Mutating a nanobody against a four-helix bundle protein

The nanobody covered a mostly helical surface on its target, a four-helix bundle protein from Candidatus Kerfeldbacteria. Isoleucine, leucine and phenylalanine side chains formed a hydrophobic patch there, bordered by acidic and basic residues. All structures and outcomes described here were computed, and none was tested experimentally.

Target sequence: MKEFKNYKDLDIWKKSFAFGLMIFDLCKKIPDNSVNRVLINQIIRSVTSIAGNIAEGSGASTKKDFINYLNNARKSAIETDNWRVFIFKTNQIASSSKEMLKAKSEEIIRILTTIIKNSKK

Starting nanobody sequence: DVQLVESGGGLVQPGGSLRLSCAASESISNFLTMAWYRQGPGEQRELVAVITIWDDTDYADSVKGRFTISRDNAKNMVYLLMSNLRPEDTAVYYCNRLDSEPWGQGTQVTVSS

Co-folded model of the target and the binder:
């Protein structure tokens, strides 16, 4: 079924991990207040779950189980996008950073949606 | 960054066939999905064919039954076999990891008599 040696070889894991690091950088730049602390807590949990679910799925013994983990990763990516929208609407973020993070979020969701859609045939 | 190199394009008459090849700078087994796209003159890039690491495939309606995507892990290659080509298939063809930077240079396919 698969030719990779471990989850770190998977391109979608690399993209999801890198996106997580970008979200950490975003979180460092916004003001430290009670509202932002809640948003940071939520988005860090969800964004790390993207790569986490992909890594766990790479160890699955069946295609069906792997796809189930990818679906969990997709759900976490959608949740991360929800928290990103909250952060963007409630904080001053540079336009270039907003466009880049939005594009990366949409890219990850699109990739996960496409693999899941095409793997259930 | 992954580098992708497309080849196999050319000038072909209507009804003809071509096989496009895609070489990647790392193992294609690292990609859960690979795809072929095309971009005609003045058009946006469109998805043509998709293949998963499990060899599941899907195609745009405009090429269904005429195009076949495949991959060969041993040769580290992704292919697009194009049959019964039409003038409307004229485009630069790109392989990609599903609409992700960077893009390769592409390979020109021209269908004209």
């Amino acid at each position: 079924m698969k030719e990779f040696k471990n989850y770190k070889d998977l391109d979608i894991w690399k993209k999801s991990f890198a996106f997580g690091l970008m979200i950490f950088d975003l979180c460092k730049k916004i003001p430290d207040n009670s509202v932002n602390r809640v948003l940071i807590n939520q988005i860090i949990r969800s964004v790390t779950s993207i790569a986490g679910n992909i890594a766990e799925g790479s160890g699955a013994s069946t295609k069906k189980d792997f796809i189930n983990y990818l679906n969990n990763a997709r759900k976490s990516a959608i949740e991360t996008d929800n928290w990103r929208v909250f952060i963007f609407k409630t904080n001053q973020i540079a336009s270039s950073s907003k466009e880049m993070l939005k594009a990366k979020s949409e890219e990850i969701i699109r990739i996960l949606t496409t693999i899941i859609k095409n793997s259930k045939k | 960054d992954v580098q992708l190199v497309e080849s196999g394009g050319g000038l072909v008459q209507p009804g003809g066939s071509l096989r496009l090849s895609c070489a990647a700078s790392e193992s294609i087994s690292n990609f859960l999905t690979m795809a072929w796209y095309r971009q005609g003159p003045g058009e946006q890039r469109e998805l043509v064919a998709v293949i998963t690491i499990w060899d599941d495939t899907d195609y745009a309606d405009s090429v269904k039954g005429r195009f076949t995507i495949s991959r060969d892990n041993a040769k580290n290659m992704v292919y697009l076999l194009m049959s019964n080509l039409r003038p409307e298939d004229t485009a630069v063809y790109y392989c990609n990891r599903l609409d992700s930077e960077p893009w390769g240079q592409g390979t020109q396919v021209t269908v004209s008599s």

Residues were numbered sequentially along each chain, not by an antibody scheme. Of the nanobody's binding loops, CDR1 lay around target D9 to K14, CDR2 reached target K63 to I67 and I115 to K121, and CDR3 met target D11 and E107 to T114. Each variant was made from, and compared with, the best design so far, called the reference.

1. S100L replaced a CDR3 serine that hydrogen-bonded to target E107. The variant was predicted to bind worse and was set aside. Leucine lay against target K15, E107 and I111, but the hydrogen bond was gone, and binder R97 and D99 lost their packing against target D11 and R110, respectively. The added nonpolar contact apparently did not repay those losses.

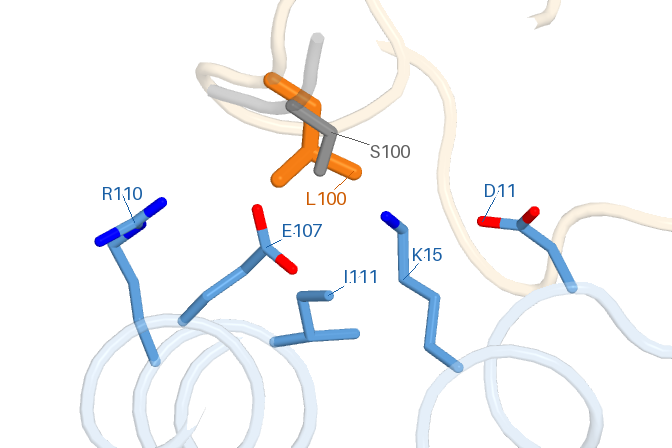
S100L is shown with the old side chain in gray, the new one in orange, and target residues including K15, E107 and I111 in blue. The close-ups each come from a single predicted structure, whose polar contacts are dashed; some don't hold up in repeat predictions, and the text doesn't count them.

2. F31G+L32M+D56Y altered CDR1 and CDR2. Binder F31 had rested on target D11, L32 had sat among target L10, I12, L70 and I115, and D56 had formed a salt bridge with target K63. Computed binding went down sharply, and the nanobody could not be placed reliably. Lost aromatic packing, a reshaped hydrophobic contact or the missing charge pair could each have contributed.

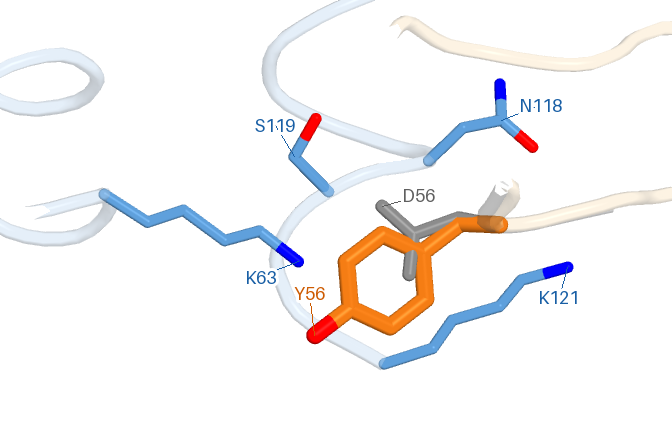
D56Y is overlaid on the reference pose beside target K63, N118, S119 and K121.

3. D58A shortened a CDR2 aspartate that lay against target K121 and formed a salt bridge with it. Predicted affinity was far lower, and no dependable binding orientation emerged. Alanine cannot pair with lysine, although the aspartate may also have mattered for the shape of its own loop.

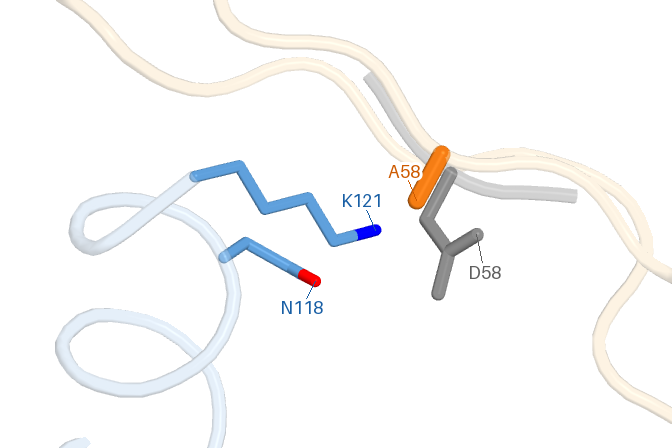
D58A is shown with target N118 and K121.

4. T52Y+T57Y+S100Y put tyrosines in place of small polar residues. Binder T52 had touched target I115 and N118, the T57 backbone had hydrogen-bonded to target K121, and S100 had bonded to target E107. This variant was expected to be a much weaker binder, so the starting design remained the reference. Its position on the target was uncertain. Crowding by the large rings was plausible, but no single mutation could be blamed.

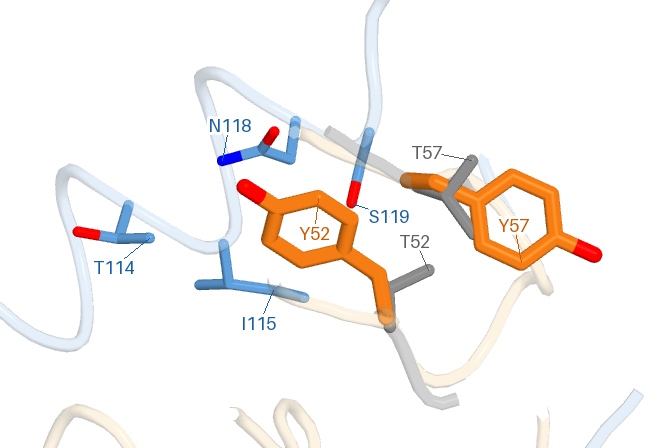
T52Y+T57Y is superimposed on the reference pose near target T114, I115, N118 and S119.

5. T33I+W54F+S100L changed all three loops. Binder T33 had only grazed target I115, W54 had spread across target M1, K63, F66, I67, I115 and S119, and S100 had bonded to target E107. The combination was predicted to bind better and became the reference. I33 nestled against target T114 and I115, F54 kept the contacts with K63, F66, I67 and I115, and L100 met K15, E107 and I111. Hydrogen bonds also appeared from binder D56 to target S119 and from the L98 backbone to target R110. Fuller coverage of the hydrophobic patch probably helped. S100L had been unfavorable alone, which pointed toward the other mutations or a joint effect.

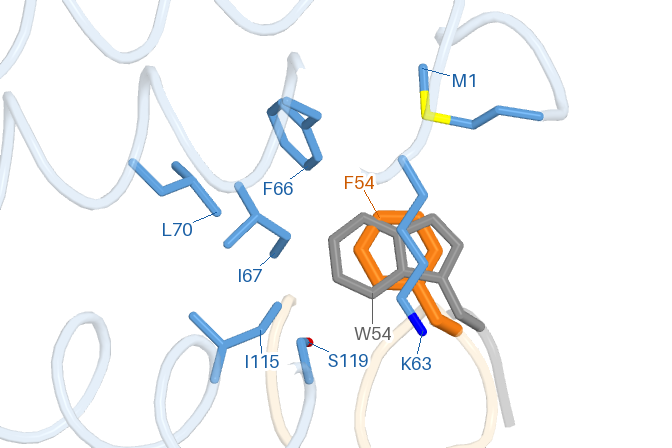
W54F is shown among target residues including M1, K63, F66, I67 and I115.

6. F54E placed an acid where the CDR2 phenylalanine had contacted target K63, F66, I67 and I115. The mutation was predicted to be strongly deleterious, leaving no well-defined complex. Although target K63 offered a positive charge, the surroundings were largely nonpolar, and a carboxylate would probably have paid heavily for shedding water there.

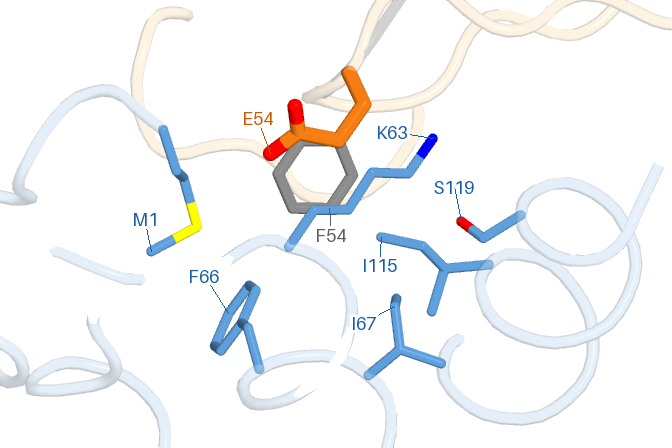
F54E is laid onto the reference pose near target K63, F66, I67 and I115.

7. D58V replaced an aspartate that, in the current reference, only brushed target N118. Computed binding fell steeply. Valine made firmer contact with N118, but binder L98 and L100 drew away from target I111, and L32 from target F66. Since both alanine and valine fared poorly, the latter with no K121 salt bridge to lose, the aspartate may have supported the binding geometry indirectly.

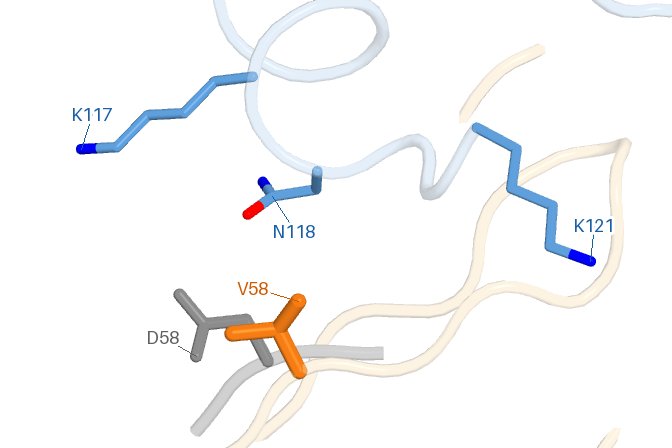
D58V appears beside target K117, N118 and K121.

8. F54P exchanged the aromatic side chain lying against target K63, F66, I67 and I115 for proline. The variant was predicted to bind far worse, and its placement was unreliable. Proline has little reach and restricts the backbone, so it may have both vacated the patch and distorted CDR2. Together with F54E, this suggested a need for a sizable nonpolar group.

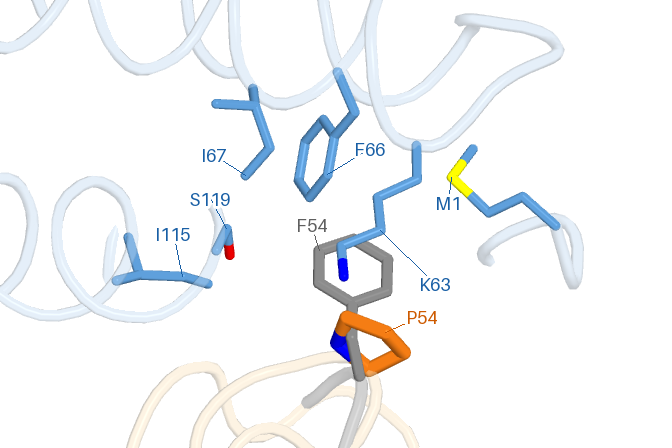
F54P is overlaid on the reference pose with target K63, F66, I67 and I115.

9. D56E lengthened a CDR2 acid that paired with target K63, touched N118 and hydrogen-bonded to S119. Predicted affinity was lower. Glutamate kept the salt bridge and the hydrogen bond, but binder F54 lost contact with target I67 and I115. Accommodating the extra methylene probably shifted the loop at the expense of nearby hydrophobic packing.

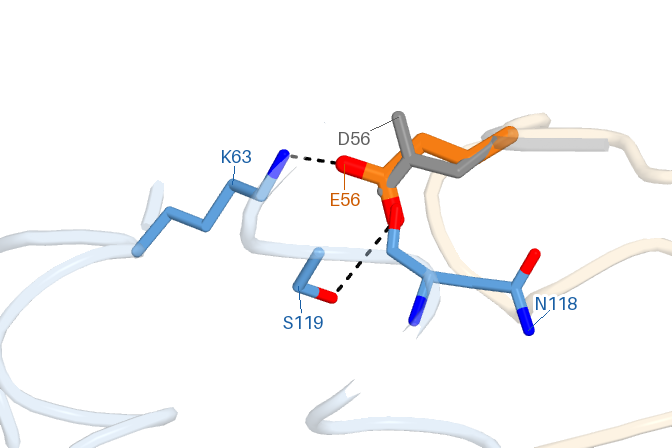
D56E is shown with target K63, N118 and S119.

10. N30I replaced a CDR1 asparagine that rested against target D9 and shared a backbone-to-backbone hydrogen bond with target D11. The result was expected to be a weaker binder. Isoleucine preserved these interactions, yet the salt bridge from binder E26 to target K14 disappeared, as did some packing by binder L32 and L100. A branched hydrophobic residue may have sat awkwardly on this polar rim.

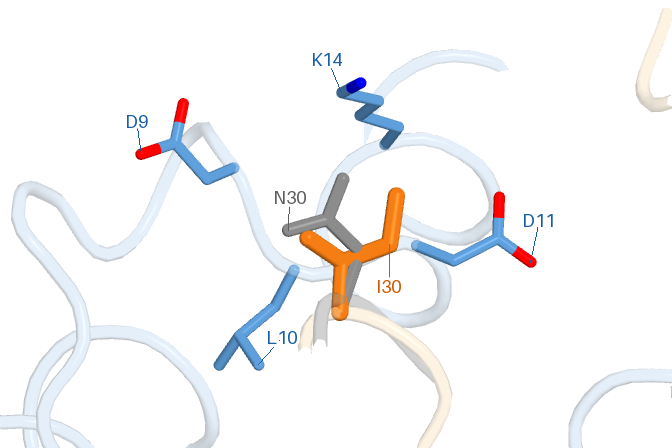
N30I appears with target D9, L10, D11 and K14.

11. E26Q neutralized the CDR1 glutamate that formed a salt bridge with target K14. Computed binding went down, and the reference from variant 5 stood. Glutamine found no lasting contact with the target. Because the two side chains are similar in size, the negative charge was the likely source of the difference.

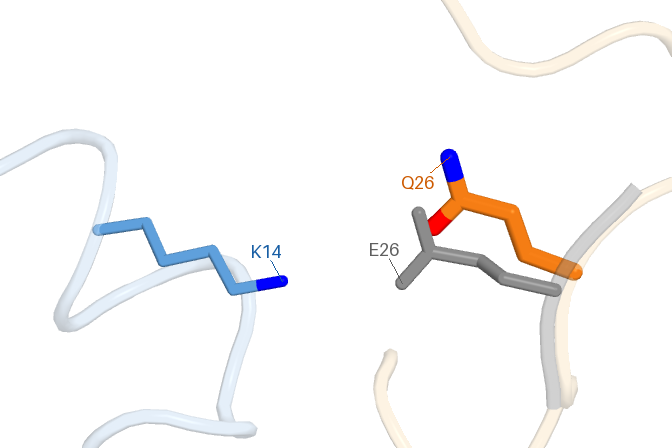
E26Q is shown with target K14.

12. S29G removed a CDR1 side chain that made only marginal contact with target L10. The mutation was predicted to be beneficial and was carried forward. Glycine merely skimmed target E3 and F4, but in the nanobody framework R71 gained a salt bridge and N73 a hydrogen bond, both to target E3. Glycine's small size and backbone freedom may have let the framework settle closer, outweighing a new approach of binder E26 to the like-charged target D11.

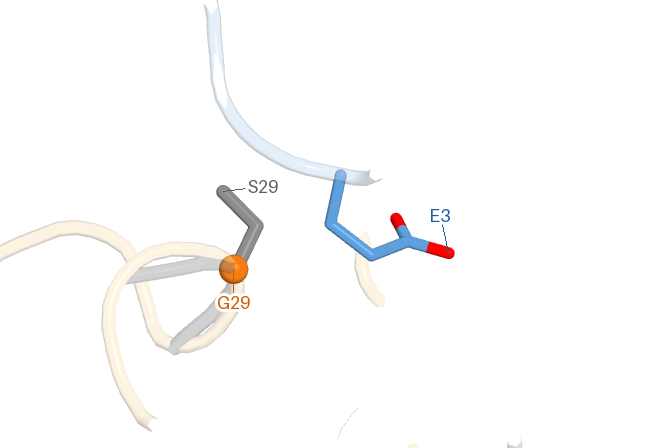
S29G appears near target E3.

13. N30K introduced a positive charge where asparagine had touched target D9 and bonded through its backbone to D11. Predicted affinity was much lower. Lysine retained those contacts but sat close to target K14, which lost its salt bridge with binder E26. Repulsion probably outweighed any attraction to the nearby acids. As with N30I, replacing the asparagine disturbed a neighbor's charge pair.

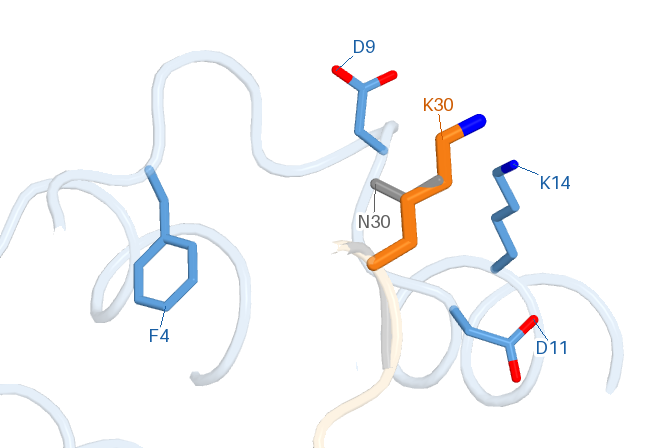
N30K is shown with target F4, D9, D11 and K14.

14. I33T restored the original threonine where isoleucine had pressed against target T114 and I115. The reversion was predicted to bind far worse. Threonine scarcely reached either residue, and the salt bridges from binder E26 and R71 to target K14 and E3 were lost. This isolated one mutation from variant 5, though in a later background, and suggested that isoleucine's nonpolar bulk helped seat the whole interface.

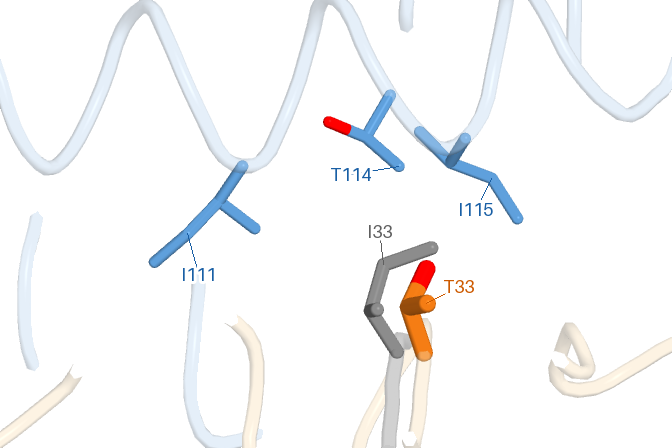
I33T appears beside target I111, T114 and I115.

15. F31Y+F54Y+R97L added hydroxyls to two rings and removed a CDR3 charge. Binder F31 had leaned on target D11, R97 had formed a salt bridge with it, and F54 had covered target K63, F66, I67 and I115. Computed binding dropped greatly, and the reference stayed. Y31 still touched D11, whereas L97 had no stable partner. Y54 traded target I67 and I115 for M1 and K2, and binder E26 and R71 lost their salt bridges. The displaced ring and the missing arginine were both plausible causes, but their effects could not be separated.

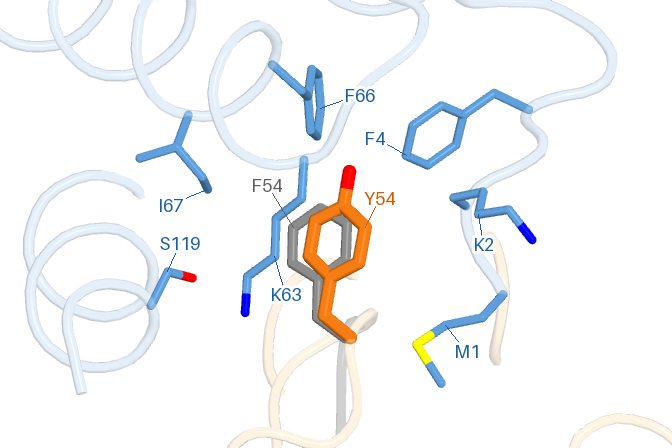
F54Y is shown among target residues including M1, K2, K63, F66 and I67.

16. V50L enlarged a CDR2 valine that lay just within reach of target N118. The variant was expected to be a stronger binder and became the reference. Leucine made only light contact with target T114 and N118. It may have filled a little spare space, but the contacts did not clearly explain the gain.

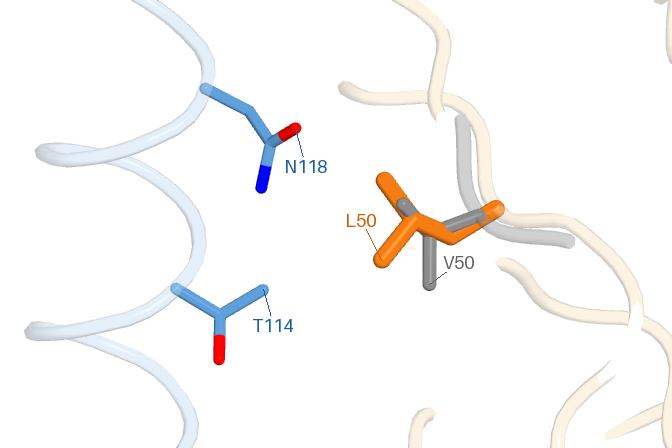
V50L appears with target T114 and N118.

17. T52L substituted a larger, nonpolar side chain for the CDR2 threonine resting on target I115. It was predicted to be highly deleterious and was not kept. Leucine reached target I115, N118 and S119, but binder D56 exchanged its contact with target N118 for K120, and binder R71 lost its salt bridge to target E3. Extra bulk probably pushed the nanobody out of register, a reading consistent with the earlier variant containing T52Y.

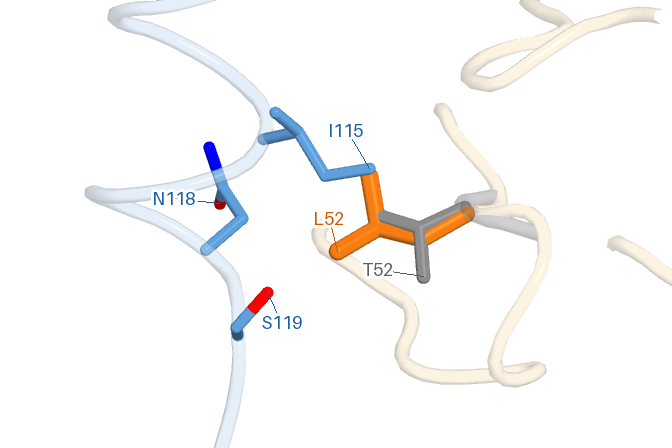
T52L is shown with target I115, N118 and S119.

The best design overall was variant 16, which carried S29G+T33I+V50L+W54F+S100L. It was predicted to bind far better than the starting nanobody, and its interface was modelled with confidence.

Final nanobody sequence: DVQLVESGGGLVQPGGSLRLSCAASESIGNFLIMAWYRQGPGEQRELVALITIFDDTDYADSVKGRFTISRDNAKNMVYLLMSNLRPEDTAVYYCNRLDLEPWGQGTQVTVSS

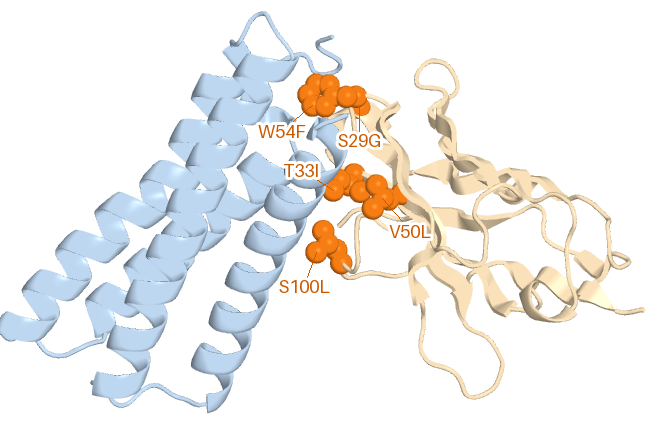
The final complex is shown with the target in pale blue, the nanobody in pale orange, and side chains that differ from the start as orange spheres.

The predictions favored a closely fitted nonpolar center, with binder I33 against target T114 and I115, and F54 against target F66, I67 and I115. Binder L32, I53, L98 and L100 extended that surface, although none was shown to help on its own. Glycine was preferred at binder position 29 and leucine at 50, despite little direct contact.

Around that center, the predictions favored complementary charges: binder E26 with target K14, and the short acid D56 with target K63, accompanied by binder R71 and R97 opposite target E3 and D11. They also favored keeping binder N30, T52 and D58. They argued against an acid or proline at 54, added bulk at 52, isoleucine or lysine at 30, and removal of the acid at 26 or 58. Extra contact at one residue was generally a poor trade when it loosened interactions elsewhere.